Designing a nanobody against ribosomal protein L5

The nanobody covers a surface of helices and loops on 50S ribosomal protein L5 from Candidatus Comchoanobacteraceae, including an extended stretch near the amino terminus.

Target sequence: MTAIKASVSKNKVSAKTGSARQDIEKQVMKKYGLKSNMAVPKVIKVTVNMGLGQNANDKKELENALQEMALITGQKPVVTKVRKSEANFKIRQGWPIGIKVTLRKERMDDFINYLLTMTMPAVREFRGIKKQSLDQQGNLSLGIPDQSVFRSIPFEMILSIHGLDITVTTSGRNREMSYDVLKLMGFPFIEKEEGGSNGN

Starting nanobody: EVQLQASGGGLVQPGGSLRLSCAASGITYRINVMSWYRQAPGKQREVVATINVAGTTMYQDSVEGRFTISRDMAKNTVYLQMNSLKPEDTAVYFCNAESLFSGPKQYWGQGTQVTVSS

All structures and outcomes here are computed predictions about the interface, not measurements. Numbering is sequential along each chain, rather than by antibody convention. Substituted residues are the binder's, and the partners they contact are the target's. Each mutant is made from and compared with the working design, initially the starting nanobody.

1. Problem: In CDR2, M58 rests against N11, K12, V13 and L184, while Y59 pairs its backbone with N11 and V13. What does M58->K + Y59->W do? Solution: The pair is predicted to be beneficial and becomes the working design. K58 forms a salt bridge with D23, and W59 keeps the backbone pairing while packing against N11. Either substitution could be responsible.

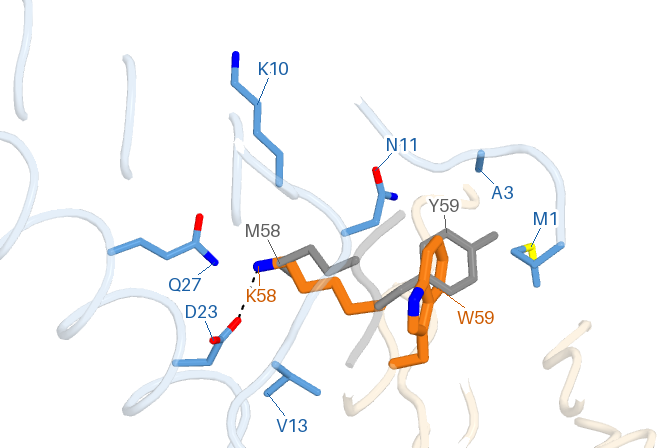
M58->K + Y59->W near N11, V13 and D23, with old side chains gray, new ones orange and target residues blue. Only one of the repeated predictions is pictured each time, with dashes for its possible hydrogen bonds; the discussion ignores those that don't recur across predictions.

2. Problem: The binder's Q106, in CDR3, hydrogen-bonds to the backbone of G18. How does Q106->E fare? Solution: It brings a large predicted loss, with no reliable placement on the target. Glutamate probably cannot replace the amide as a hydrogen-bond donor.

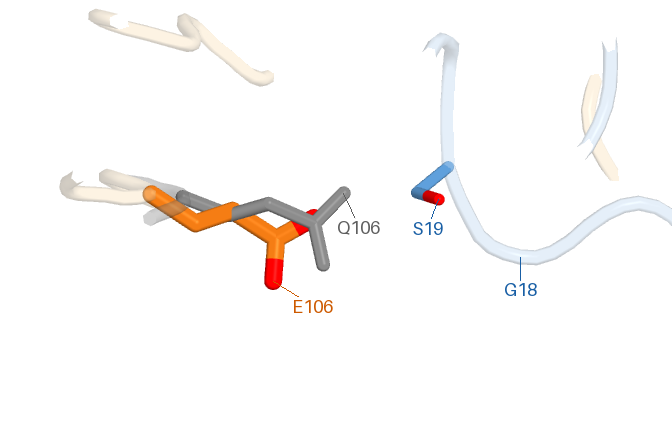
Q106->E overlaid on the earlier pose, beside target G18 and S19.

3. Problem: N32 in CDR1 hydrogen-bonds to N113 and M185, and S102 in CDR3 to D109. What follows from N32->W + S102->D? Solution: A much weaker binder is expected. W32 reaches I112, L116, M185 and F187, but both positions lose their hydrogen bonds. Aspartate may also repel D109.

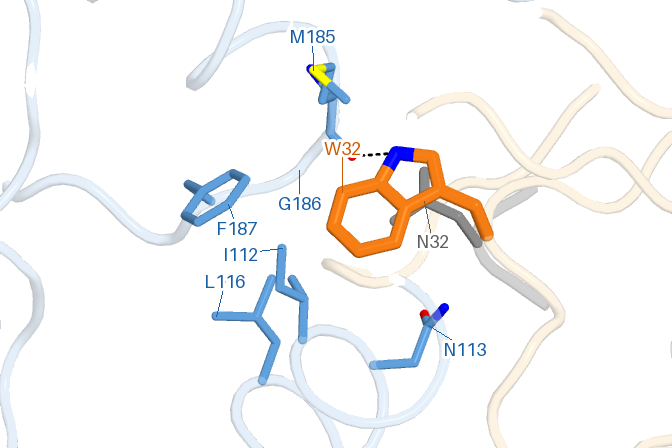
N32->W among target I112, N113, L116, M185 and F187.

4. Problem: K58 pairs with D23, and W59 lies against N11. What about K58->I + W59->Y? Solution: This is predicted to be strongly deleterious, leaving the binding geometry uncertain. Losing the charge or the larger ring could matter.

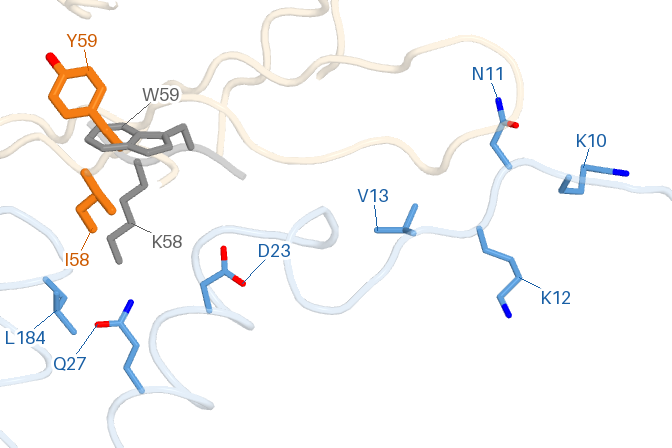
K58->I + W59->Y near target N11, V13 and D23.

5. Problem: R30 in CDR1 forms salt bridges with E106 and D110, while F101 in CDR3 nestles among V43, I112, M185 and F187. How does R30->K + F101->S compare? Solution: The predicted loss is large, and no dependable complex emerges. Removing the ring from a hydrophobic pocket is a likely cause, though lysine may contribute.

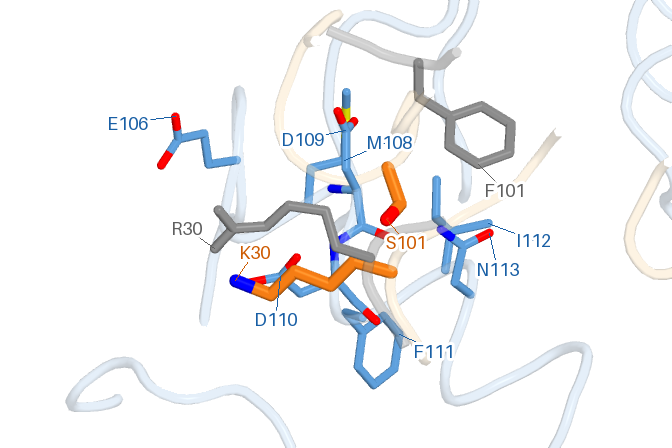
R30->K + F101->S overlaid on the earlier pose, near target E106, D110 and I112.

6. Problem: S99 in CDR3 only grazes D109. What does S99->G do? Solution: The mutant is expected to be a far weaker binder and cannot be placed reliably. So slight a contact hardly explains this, but glycine may loosen the loop.

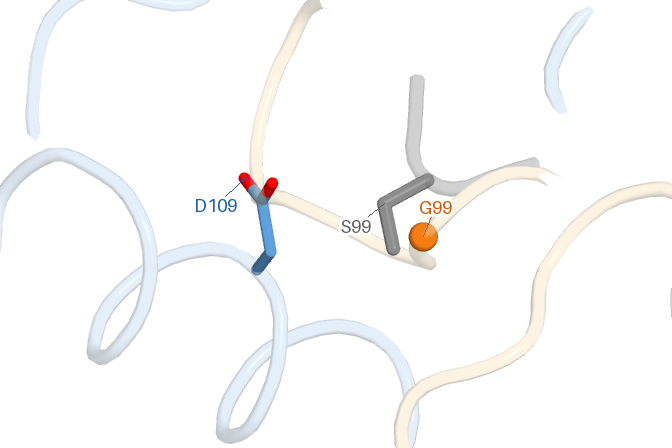
S99->G overlaid on the earlier pose, beside target D109.

7. Problem: R30 pairs with E106 and D110, and E98 in CDR3 hydrogen-bonds to the backbone of A20 and R21. What comes of R30->K + E98->D? Solution: A large predicted loss follows, with no settled binding mode. Both charges are preserved, which suggests that side-chain reach or shape matters.

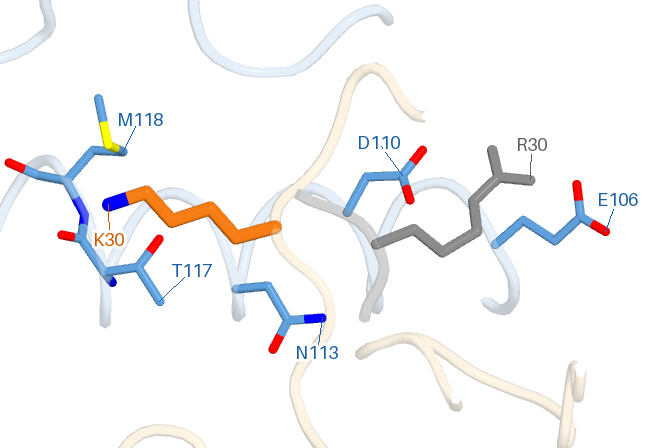
R30->K overlaid on the earlier pose, near target E106 and D110.

8. Problem: N52 in CDR2 hydrogen-bonds to the backbone of L184, and S99 brushes D109. How does N52->L + S99->Y fare? Solution: This mutant is expected to be a stronger binder and is carried forward. Y99 lies against E106 and D109, while L52 only skims L184, M185 and G186. The ring's added packing may outweigh the lost bond, although neither substitution is tested alone.

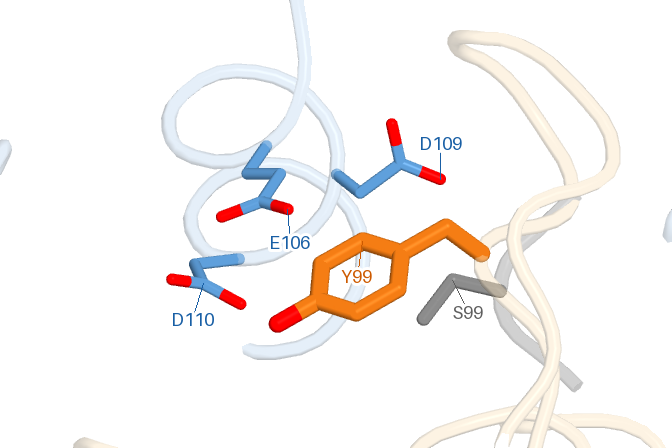
S99->Y beside target E106, D109 and D110.

9. Problem: T28 in CDR1 lightly contacts D110, and E98 holds the backbone of A20 and R21. What about T28->S + E98->D? Solution: The pair is predicted to be highly deleterious, and its placement is unresolved. Aspartate, shared with mutant 7, may be too short to reach that backbone.

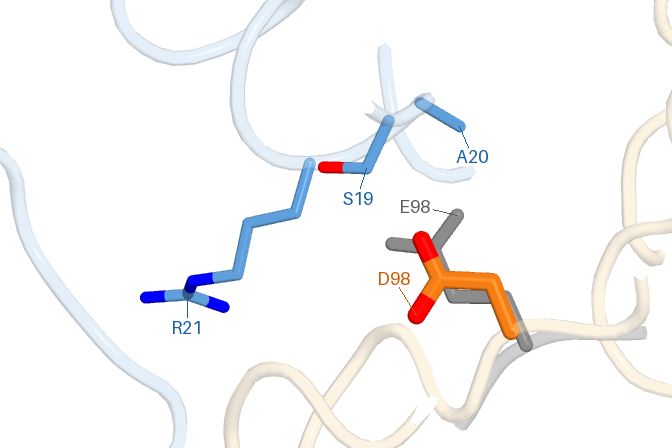
E98->D beside target S19, A20 and R21.

10. Problem: K58 now rests against N11, without its earlier bridge to D23. What does K58->M do? Solution: Restoring methionine gives a large predicted loss. M58 contacts V13, and the binder's T57 loses its backbone bond to N11. Lysine may help position this part of CDR2 even without the salt bridge.

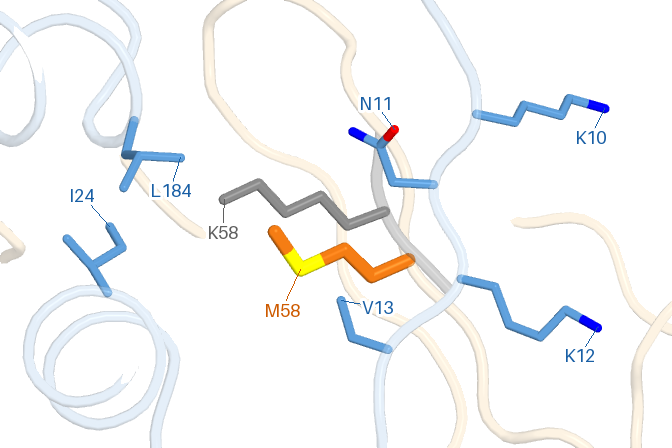
K58->M near target N11, V13 and L184.

11. Problem: Y29 in CDR1 leans on D110 and Y114, and L100 in CDR3 fits among A20, R21, I24 and M185. How does Y29->T + L100->V compare? Solution: A weaker binder is expected. T29 makes no lasting contact, and V100 misses A20 and I24, so the smaller side chains probably cover too little surface.

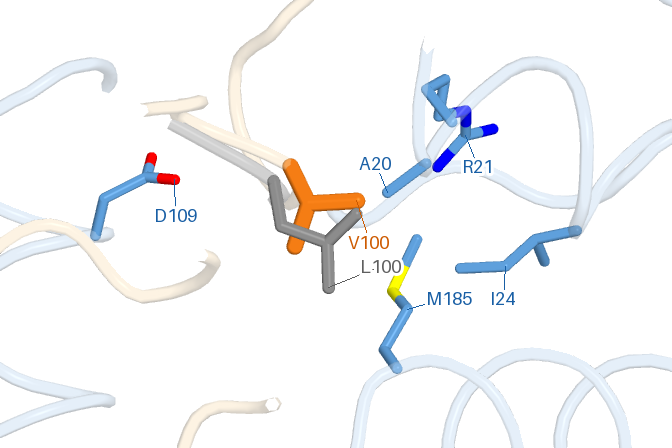
L100->V among target A20, R21, I24 and M185.

12. Problem: L52 skims L184, M185 and G186, and G103 in CDR3 grazes R21. What follows from L52->T + G103->S? Solution: The predicted loss is large. T52 has no stable partner and S103 just reaches D109. Salt bridges appear elsewhere, so the contacts leave this result unexplained.

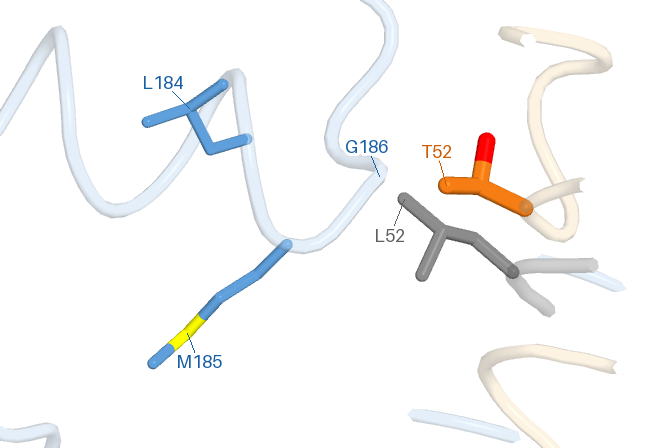
L52->T beside target L184, M185 and G186.

13. Problem: K58 sits against N11. How does K58->Y fare? Solution: It is predicted to be strongly deleterious. Y58 hydrogen-bonds to the backbone of L184, but the binder's V47 and T57 lose backbone bonds to A15 and N11. The ring may displace this target stretch.

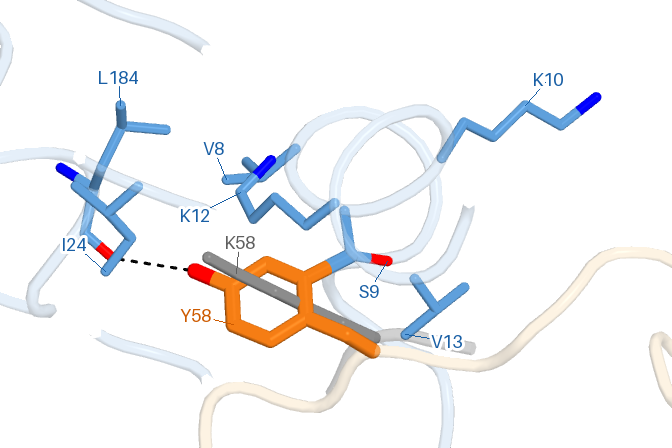
K58->Y near target K12, V13 and L184.

14. Problem: L100 contacts A20, R21, I24 and M185. What does L100->K do? Solution: A far weaker binder is expected, with no trustworthy pose. A positive charge probably suits this largely nonpolar site beside R21 poorly.

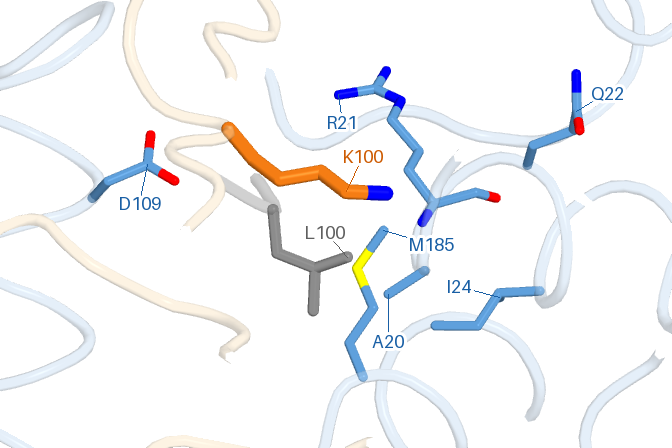
L100->K overlaid on the earlier pose, among target A20, R21, I24 and M185.

15. Problem: L100 and F101 both contact M185, with I24 and I112 among their respective neighbors. What comes of L100->R + F101->I? Solution: The result is a large predicted loss and an ill-defined complex. Charge at 100 may again be responsible, and isoleucine may underfill the phenylalanine pocket.

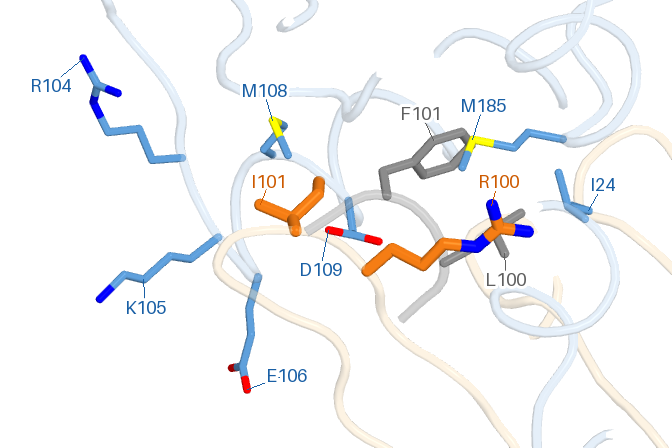
L100->R + F101->I overlaid on the earlier pose, near target I24, D109 and M185.

16. Problem: Y29 leans on D110 and Y114. What about Y29->R? Solution: It gives a predicted gain and joins the working design. R29 forms a salt bridge with D110, and its backbone and that of the binder's I31 hydrogen-bond to N113. Arginine likely complements this acidic patch.

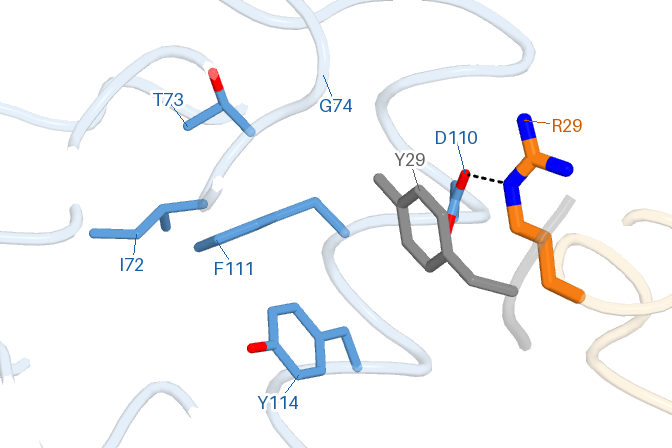
Y29->R near target D110 and Y114.

17. Problem: V53 in CDR2 touches N113 and T117, and W59 lies against N11 and K12. How does V53->Q + W59->Y compare? Solution: This mutant is expected to be a much weaker binder. Q53 contacts L116 and T117 and bonds to the backbone of M185. Y59 keeps the backbone pairing but loses the packing, which may explain part of the cost.

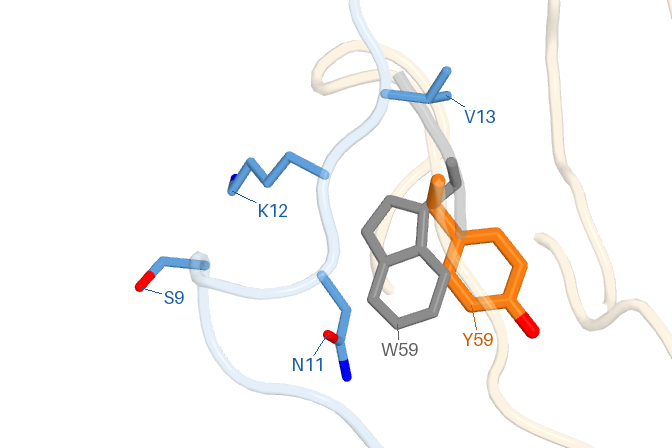
W59->Y beside target N11, K12 and V13.

18. Problem: N32 contacts D109 and hydrogen-bonds to N113, while W59 runs alongside N11 to V13. What does N32->Y + W59->I do? Solution: The pair is predicted to be highly deleterious. The nanobody shifts, and neither new residue holds a steady contact, suggesting that one or both originals anchor it.

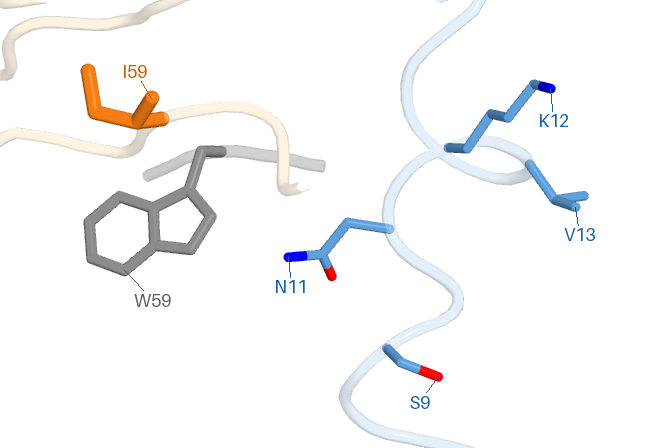
W59->I beside target N11, K12 and V13.

The best design is mutant 16, which carries Y29->R + N52->L + M58->K + Y59->W + S99->Y. Its interface is confidently modelled, and it is expected to be a much stronger binder than the starting nanobody.

Final sequence: EVQLQASGGGLVQPGGSLRLSCAASGITRRINVMSWYRQAPGKQREVVATILVAGTTKWQDSVEGRFTISRDMAKNTVYLQMNSLKPEDTAVYFCNAEYLFSGPKQYWGQGTQVTVSS

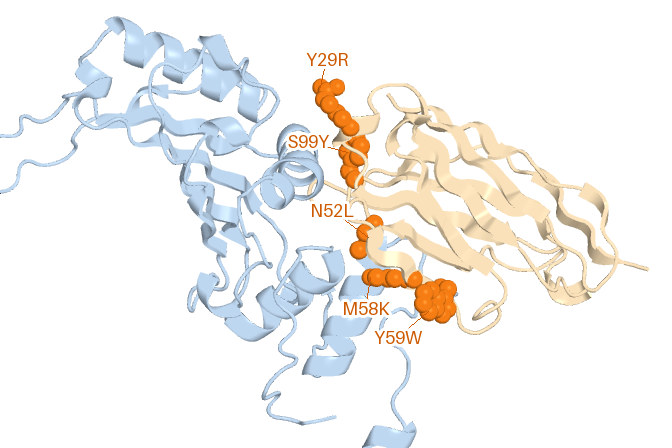
The final complex, with the target pale blue, the binder pale orange and side chains that differ from the start as orange spheres.

For this target, the predictions favor a hydrophobic center in CDR3, with the binder's L100 and F101 covering the patch around target M185. Along the acidic helix, they favor binder R29 and R30 facing D110, Y99 against E106 and D109, and small polar N32 and S102 bonding to N113 and D109. Near the target's amino terminus, they favor binder K58 and W59 beside N11, and the reach of E98 toward the backbone of A20 and R21.

Single substitutions argue against glycine at binder position 99, lysine at 100, glutamate at 106, and methionine or tyrosine at 58. With less certainty, paired substitutions argue against bulky rings at 32, an acid at 102, and smaller side chains at 30, 59, 98, 100 and 101.